Nanobody variants against UniProt Q6MZZ7

Target, the Q6MZZ7 protein or a domain of it: TFKDETFPAADSSIGQKLLQEKRLSNVIWKRPQDLPGGPPHFILDDISRFDIQQGGAADCWFLAALGSLTQNPQYRQKILMVQSFSHQYAGIFRFRFWQCGQWVEVVIDDRLPVQGDKCLFVRPRHQNQEFWPCLLEKAYAKLLGSYSDLHYGFLEDALVDLTGGVITNIHLHSSPVDLVKAVKTATKAGSLITCATPSGPTDTAQAMENGLVSLHAYTVTGAEQIQYRRGWEEIISLWNPWGWGEAEWRGRWSDGSQEWEETCDPRKSQLHKKREDGEFWMSCQDFQQKFIAMFICSEI

Starting nanobody, numbered sequentially along the chain: QVQLVESGGGLVQPGGSLRLSCAASGFTSYPFRPYFLGWFRQAPGQGLEAVALVNYSGGRFYYADSVKGRFTISRDNSKNTLYLQMNSLRAEDTAVYYCAAHPGFGTYNTDIYEYWGQGTLVTVSS

Modelled complex:
């Protein structure tokens, strides 16, 4: 099987910042077939943002962009390509990123850093041996230099590196924005959409009482006008790259809220899916209060 | 509390150079946290523009297209000081320059940066 000499299964590929800051010891590198569980898959069923679960690096800026990318078939195909752990498998995987005005192929071996038989960074989903997100994160770490270089990056950079597009920066508190129109227009155009929360009580990302995470990036996954009582409300859907229910909004239009019980909108069963997967709806009014910026990355 | 104090502004002729400094204090040291530091500027009648940004580790940089090749951002961790070396200055570089900081991640979006200095005026004029 392939062994990458330029990004080896060694501490140099993790980088000193994370090794020291997280006090990592006993890091072992394993190929997915050597991890506990069933046979590994690159992609199982369809590609979905719900295949992504953030791990030990503070790379929500990248994973939120990746979550949005999963909704665009052309970028998914460009980035992920057809690969498997079975057909012509040699322990080698490839990904493409936009760099310096062109698409650059990044090649990795499939040895992943583990601790206690669990992936140290992005993890495959529970009971599912689906590894494209882990391998893509490794490829991006190689592109940037190390896993440490994923730790606290620029929100806009991930969007550009995945698409080659142009960023529109929407300042949620400084100008009026028709959010439903903006999100629907961008989604129809295949644009990527992410957003960010401001700091909370500390200088670190923390789950807050309202269910949002401070200092954190989310994927914007949709927006709608929905019938409510005798009028209409605007709602927006978001996805947290932590990937599970710890960080789901608890206010209006949240999964257990009265708003979903009271709406007569015929689309409610299509819009409201009660899952602990990090995706939720909130009112656009709450969104503009609780978030500070939204980023739309569009084709040139 | 985090405090940022800029210095080094002034009057300079076109083609000249200035070095701006930003002294930072009050950062939480437990555990050691990455803070993005950067320089923003505001010309008369204009909005804020990101000029140069760097993450705490020094591995990631940004420069506005208008300053690439002329300006260099650097950081001295032993002195908690951020610098902006400005060479080949032009009249268009006249602005108030601000140092800003944010824990957690970087962005070109000014709304996210929570700590700002008071600014230092740079005037490029013959």
């Amino acid at each position: 099987t392939f062994k990458d000499e330029t990004f080896p299964a060694a501490d140099s590929s993790i980088g000193q910042k994370l090794l020291q800051e997280k006090r990592l010891s006993n890091v072992i590198w394993k190929r997915p077939q050597d991890l506990p569980g069933g046979p590994p898959h690159f992609i199982l069923d369809d590609i979905s943002r719900f295949d992504i679960q953030q791990g030990g690096a503070a790379d929500c800026w990248f994973l939120a962009a990746l979550g949005s990318l999963t909704q665009n078939p052309q970028y998914r195909q460009k980035i992920l390509m057809v690969q498997s752990f079975s057909h012509q498998y040699a322990g080698i995987f490839r990904f493409r990123f936009w760099q310096c005005g062109q698409w650059v192929e990044v090649v990795i071996d499939d040895r992943l850093p583990v601790q206690g038989d669990k992936c140290l960074f992005v993890r495959p989903r529970h009971q599912n041996q689906e590894f494209w997100p882990c391998l893509l994160e490794k490829a991006y770490a190689k592109l940037l230099g190390s896993y440490s270089d994923l730790h606290y990056g620029f929100l806009e950079d991930a969007l550009v590196d995945l698409t080659g597009g142009v960023i529109t920066n929407i300042h949620l508190h400084s100008s009026p924005v028709d959010l439903v129109k903006a999100v629907k227009t961008a989604t129809k155009a295949g644009s990527l959409i992410t957003c960010a929360t401001p700091s909370g009580p500390t200088d670190t990302a923390q789950a807050m009482e309202n269910g949002l995470v401070s200092l954190h990036a989310y994927t914007v996954t949709g927006a709608e006008q929905i019938q409510y009582r005798r009028g209409w409300e605007e709602i927006i859907s978001l996805w947290n790259p932590w990937g599970w229910g710890e960080a789901e909004w608890r206010g209006r239009w949240s999964d257990g809220s009265q708003e979903w019980e009271e709406t007569c909108d015929p689309r409610k069963s299509q819009l409201h899916k009660k899952r602990e997967d990090g995706e939720f709806w909130m009112s656009c009014q709450d969104f503009q209060q609780k978030f500070i910026a939204m980023f739309i990355c569009s084709e040139i | 509390q985090v405090q940022l104090v800029e210095s080094g502004g002034g009057l300079v002729q076109p083609g000249g150079s200035l070095r701006l400094s930003c002294a930072a204090s009050g950062f939480t040291s437990y555990p050691f946290r990455p803070y993005f530091l950067g320089w923003f500027r505001q010309a008369p009648g204009q909005g804020l523009e990101a000029v140069a940004l760097v993450n705490y580790s020094g591995g990631r940089f940004y420069y506005a297209d208008s300053v690439k090749g002329r300006f260099t951002i650097s950081r001295d961790n032993s002195k908690n000081t951020l610098y902006l070396q400005m060479n080949s200055l032009r009249a268009e570089d006249t602005a108030v320059y601000y140092c800003a900081a944010h824990p957690g991640f970087g962005t070109y979006n000014t709304d996210i940066y929570e700590y700002w200095g008071q600014g230092t005026l740079v005037t490029v004029s013959s």

All structures and outcomes here were computed rather than measured, and real binding may differ.

Round 1 made the CDR2 swap Y56F, which ranked level with the start. Binder Y56 had no steady partner, whereas F56 lay against target Y152, D203 and L215. Binder P34 also gained contacts and F105 lost target A196. These changes brought no net benefit, so the start remained the parent.

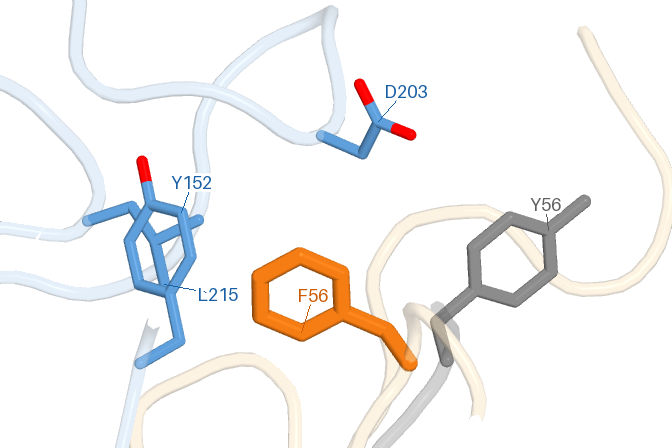
Y56F near target Y152, D203 and L215, with the old binder overlaid on the new pose (old side chain gray, new orange, target blue). Only one of the repeated predictions is pictured each time, with dashes for its possible hydrogen bonds; the discussion ignores those that don't recur across predictions.

In round 2, F36T/L53A/Y56H ranked far higher and became the parent. Binder H56 reached the same residues as F56 had, and its polar ring added a hydrogen bond to the target's D203 backbone. T36 gave up the contacts of F36 with target Y152, G153 and F154, while the smaller A53 still touched F154. Elsewhere, binder Y30 met target S199 and G200, and N55 bonded to the target's Y152 backbone. New hydrogen bonds or reduced crowding may have helped, but no swap was isolated.

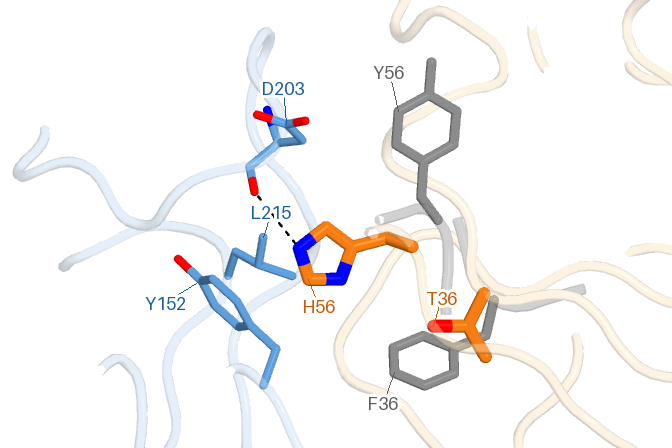
Y56H and F36T with target Y152, D203 and L215, the old binder overlaid on the new pose.

Round 3, T36F/A53T/H56Y, came out far behind in the prediction. It restored the original aromatics, removing the histidine that bonded to target D203, and put a branched side chain beside target F154. The binder could not be placed reliably, so the cause stayed unresolved.

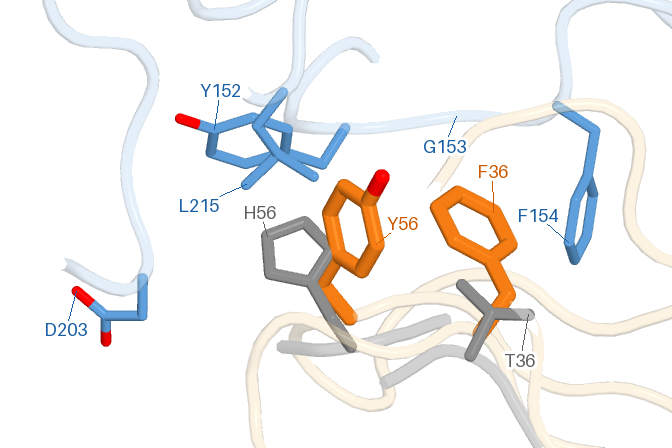
H56Y and T36F with target Y152, G153, F154, D203 and L215.

Round 4 tried T36F/V54Y, which the calculation strongly disfavored. In the parent, T36 had no stable contact and V54 only grazed target F154. The variant gave no trustworthy complex. As T36F also appeared in round 3, bulk there may suit this parent poorly, though it was never tested alone.

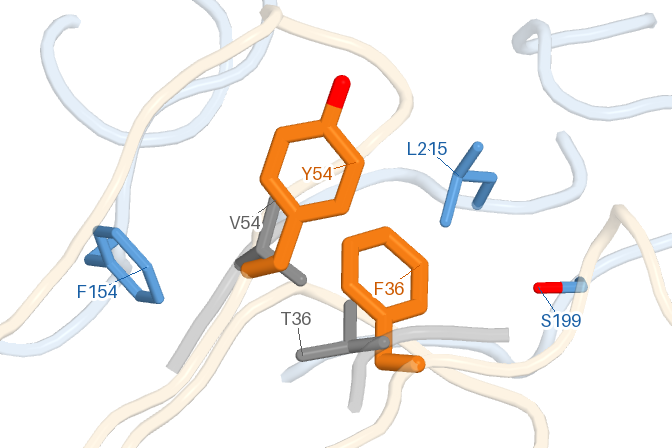
T36F and V54Y with target F154, S199 and L215.

In round 5, the CDR3 swap Y108F ranked far lower. Binder Y108 had rested against target F154 and E156 and hydrogen-bonded to D157. Phenylalanine lacks only the hydroxyl, yet the binding mode became uncertain, suggesting that the bond to this acidic residue was an important anchor.

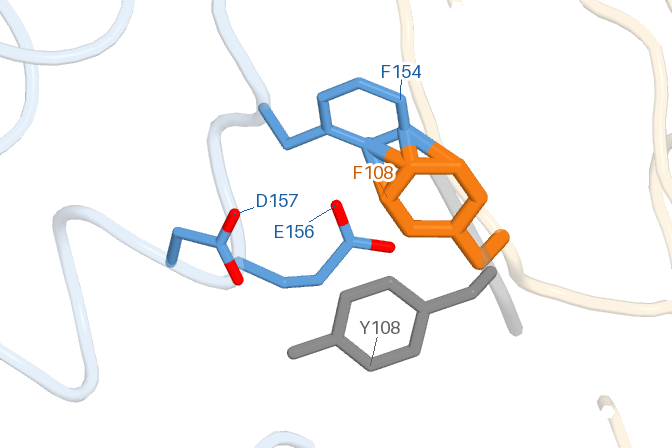
Y108F with target F154, E156 and D157.

Round 6, P34N in CDR1, left predicted affinity about unchanged and was not kept. Both residues made a backbone hydrogen bond to target S199. Asparagine exchanged proline's packing against S199 for a bond to the target's G200 backbone, apparently an even trade.

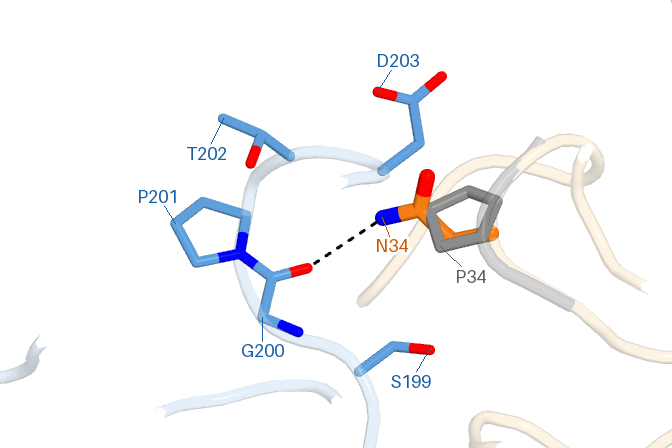
P34N with target S199 through D203.

With P34T in round 7, predicted affinity increased, and the variant became the parent. Threonine kept the backbone bond to target S199 and leaned on T202 instead of S199. Its short, branched side chain may fit this target loop better than proline or asparagine.

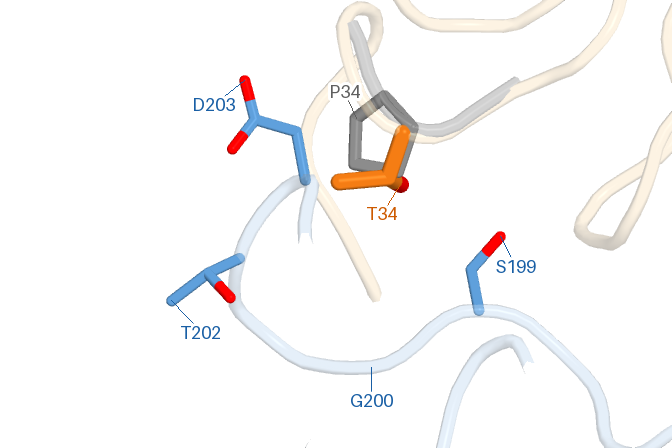
P34T with target S199, G200, T202 and D203.

Round 8, Y30S/N55E/T107H, was far inferior by the score. In the parent, Y30 covered target S199 to P201, N55 bonded to the target's Y152 backbone, and T107 bonded to target E156. All these interactions were put at risk together, and without a dependable pose the loss could not be apportioned.

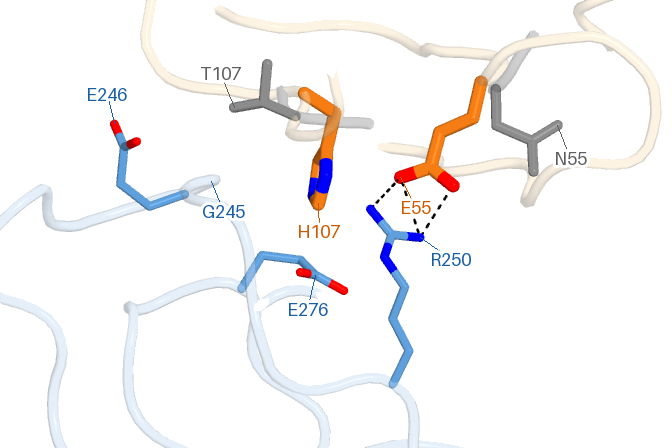
T107H and N55E with target G245, E246, R250 and E276, the old binder overlaid on the new pose.

Round 9 combined N55H/Y62V/G106V and ranked much lower. Besides altering N55, it removed the Y62 ring from target F154 and replaced G106, whose backbone paired with that of target L155. Such a close approach may leave no room for valine, but the modelled complex was too uncertain to show this.

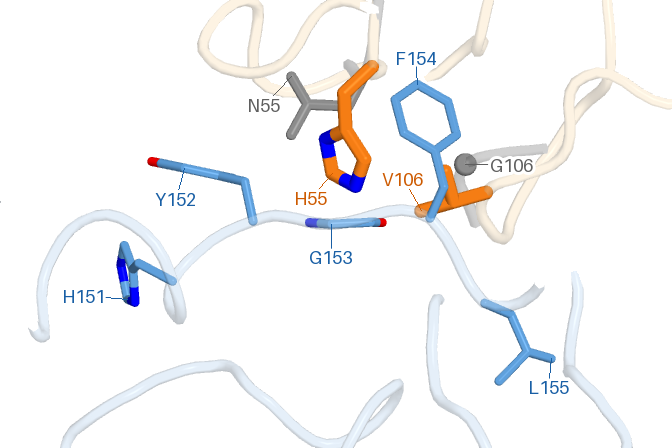
G106V and N55H with target H151 through L155.

In round 10, P31M/H56F/G104H came out far behind. Binder G104 had bonded through its backbone to target S199, whereas H104 lay against target A196, I292 and F295. F56 lost target D203, and M31 found no partner where P31 had brushed target P201. Binder T34 also lost its T202 contact and its backbone bond to S199, though its side chain now bonded there. The new packing probably failed to repay a looser hold on this target loop.

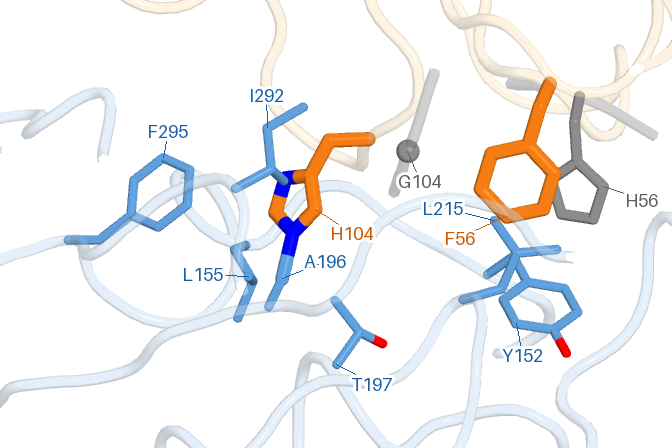
G104H and H56F with target Y152, L155, A196, T197, L215, I292 and F295.

Round 11, N55T/I112M/E114D, was favored by the calculation and carried forward. Binder T55 traded the bond to the target's Y152 backbone for contact with G153 and F154. The flexible M112 kept target N169, H171 and A293, gaining I170 and leaving F295. E114 had only skimmed target H171 and I292, but the shorter D114 hydrogen-bonded to H171. In CDR1, P31, R33 and T34 added contacts with target P201, D203 and S199, respectively. Any of these changes could have contributed.

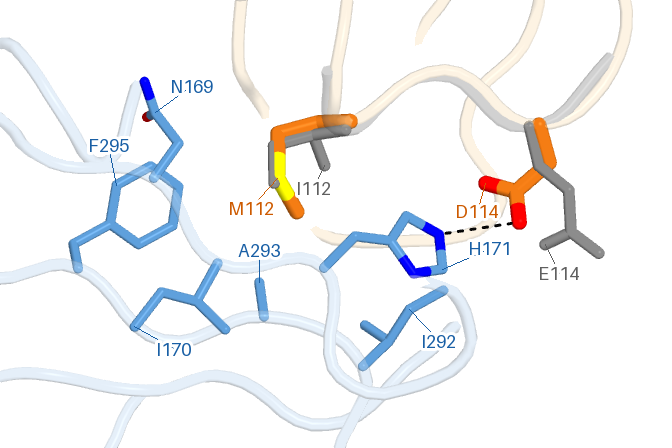
I112M and E114D with target N169, I170, H171, I292, A293 and F295.

Round 12 introduced T34Y/T55L/N109L, and predicted affinity decreased sharply. Binder Y34 bonded to the target's P201 backbone but lost threonine's bonds to S199. L55 added contact with target Y152, and L109 added packing with E156 and F295. Meanwhile, binder P31 left target P201, and R33 and H56 stopped packing against D203. Disturbance along that loop may have outweighed the extra hydrophobic contact.

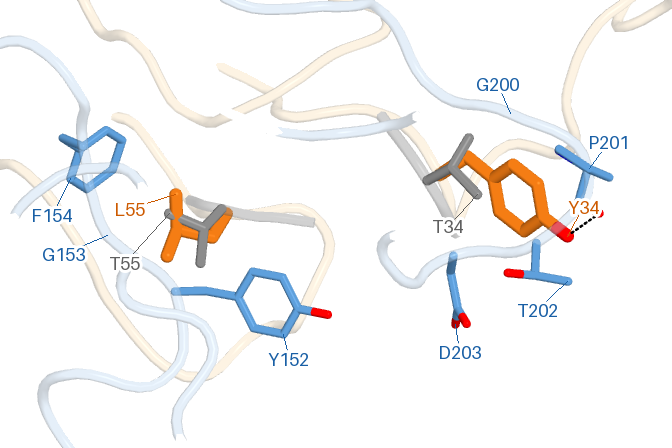
T34Y and T55L with target Y152 through F154 and G200 through D203.

Round 13, T55V/F105Y, roughly tied with the parent and was dropped. Binder V55 touched target Y152 in place of G153, and Y105 added target A196. Binder S57 gained hydrogen bonds to target K17 and H151, while R60 lost its salt bridge to target D157 and some packing with P201 and D203 disappeared. Gains and losses may have cancelled.

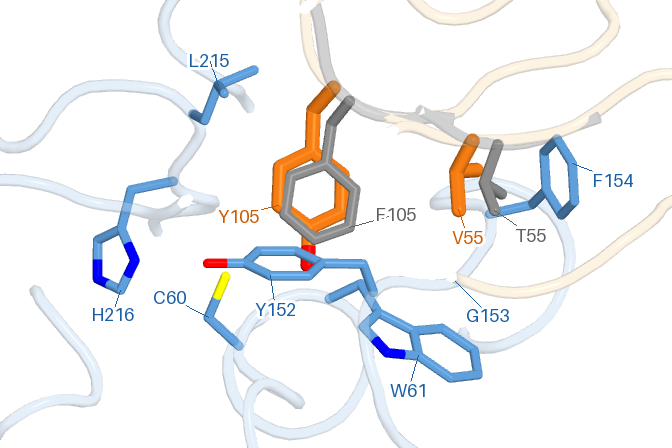
F105Y and T55V with target C60, W61, Y152, G153, F154, L215 and H216.

Round 14 tested F105Y alone, and the ranking hardly moved, so the parent stayed. Either ring sat among target C60, W61, Y152, L155, L215 and H216. The tyrosine hydroxyl added a bond to the target's A58 backbone, perhaps only repaying the cost of removing it from water.

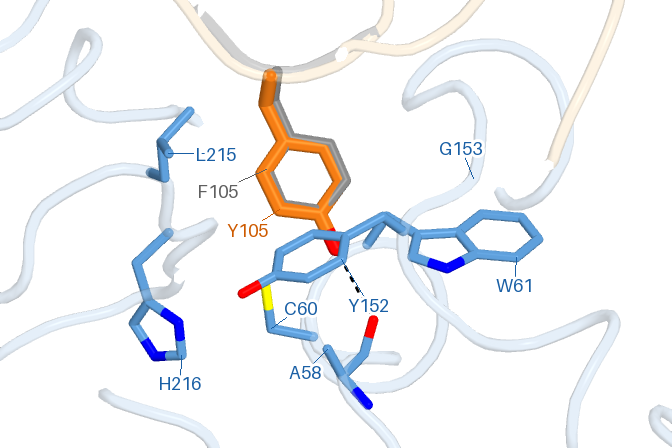
F105Y with target A58, C60, W61, Y152, G153, L215 and H216.

The best design came from round 11, carried P34T/F36T/L53A/N55T/Y56H/I112M/E114D, and ranked far higher than the start: QVQLVESGGGLVQPGGSLRLSCAASGFTSYPFRTYTLGWFRQAPGQGLEAVAAVTHSGGRFYYADSVKGRFTISRDNSKNTLYLQMNSLRAEDTAVYYCAAHPGFGTYNTDMYDYWGQGTLVTVSS

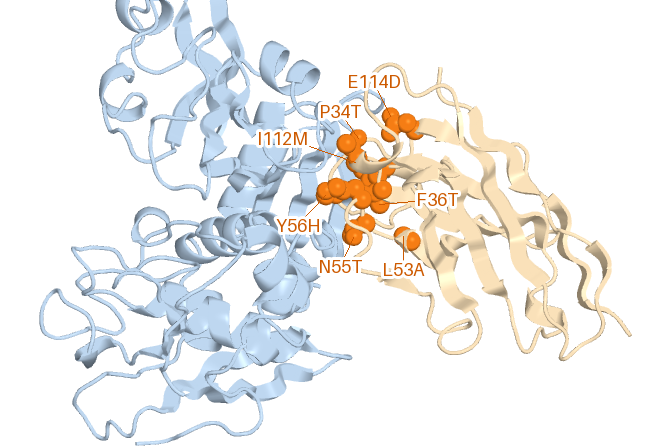
The final complex, with the target pale blue, the binder pale orange and side chains that differ from the start as orange spheres.

Against this target, the predictions favored a CDR3 with an aromatic ring, F or Y, at 105 in the pocket by target W61 and L215, and tyrosine at 108 to bond with target D157. Binder G104 and G106 supplied backbone bonds to target S199 and L155, and T107 bonded to E156. The target's S199 to D203 loop was best served by threonine at binder 34 and, within a combined swap, histidine at 56. Small residues at binder 36 and 53, along with T55, M112 and D114, were likewise favored only in groups.

The clearest thing to avoid was losing the hydroxyl of binder Y108. Combinations that put bulky residues at binder 34, 36, 54, 104 or 106, or stripped the rings from 30 or 62, were also strongly disfavored, although their individual effects remained unknown. Extra contacts alone did not reliably raise predicted affinity.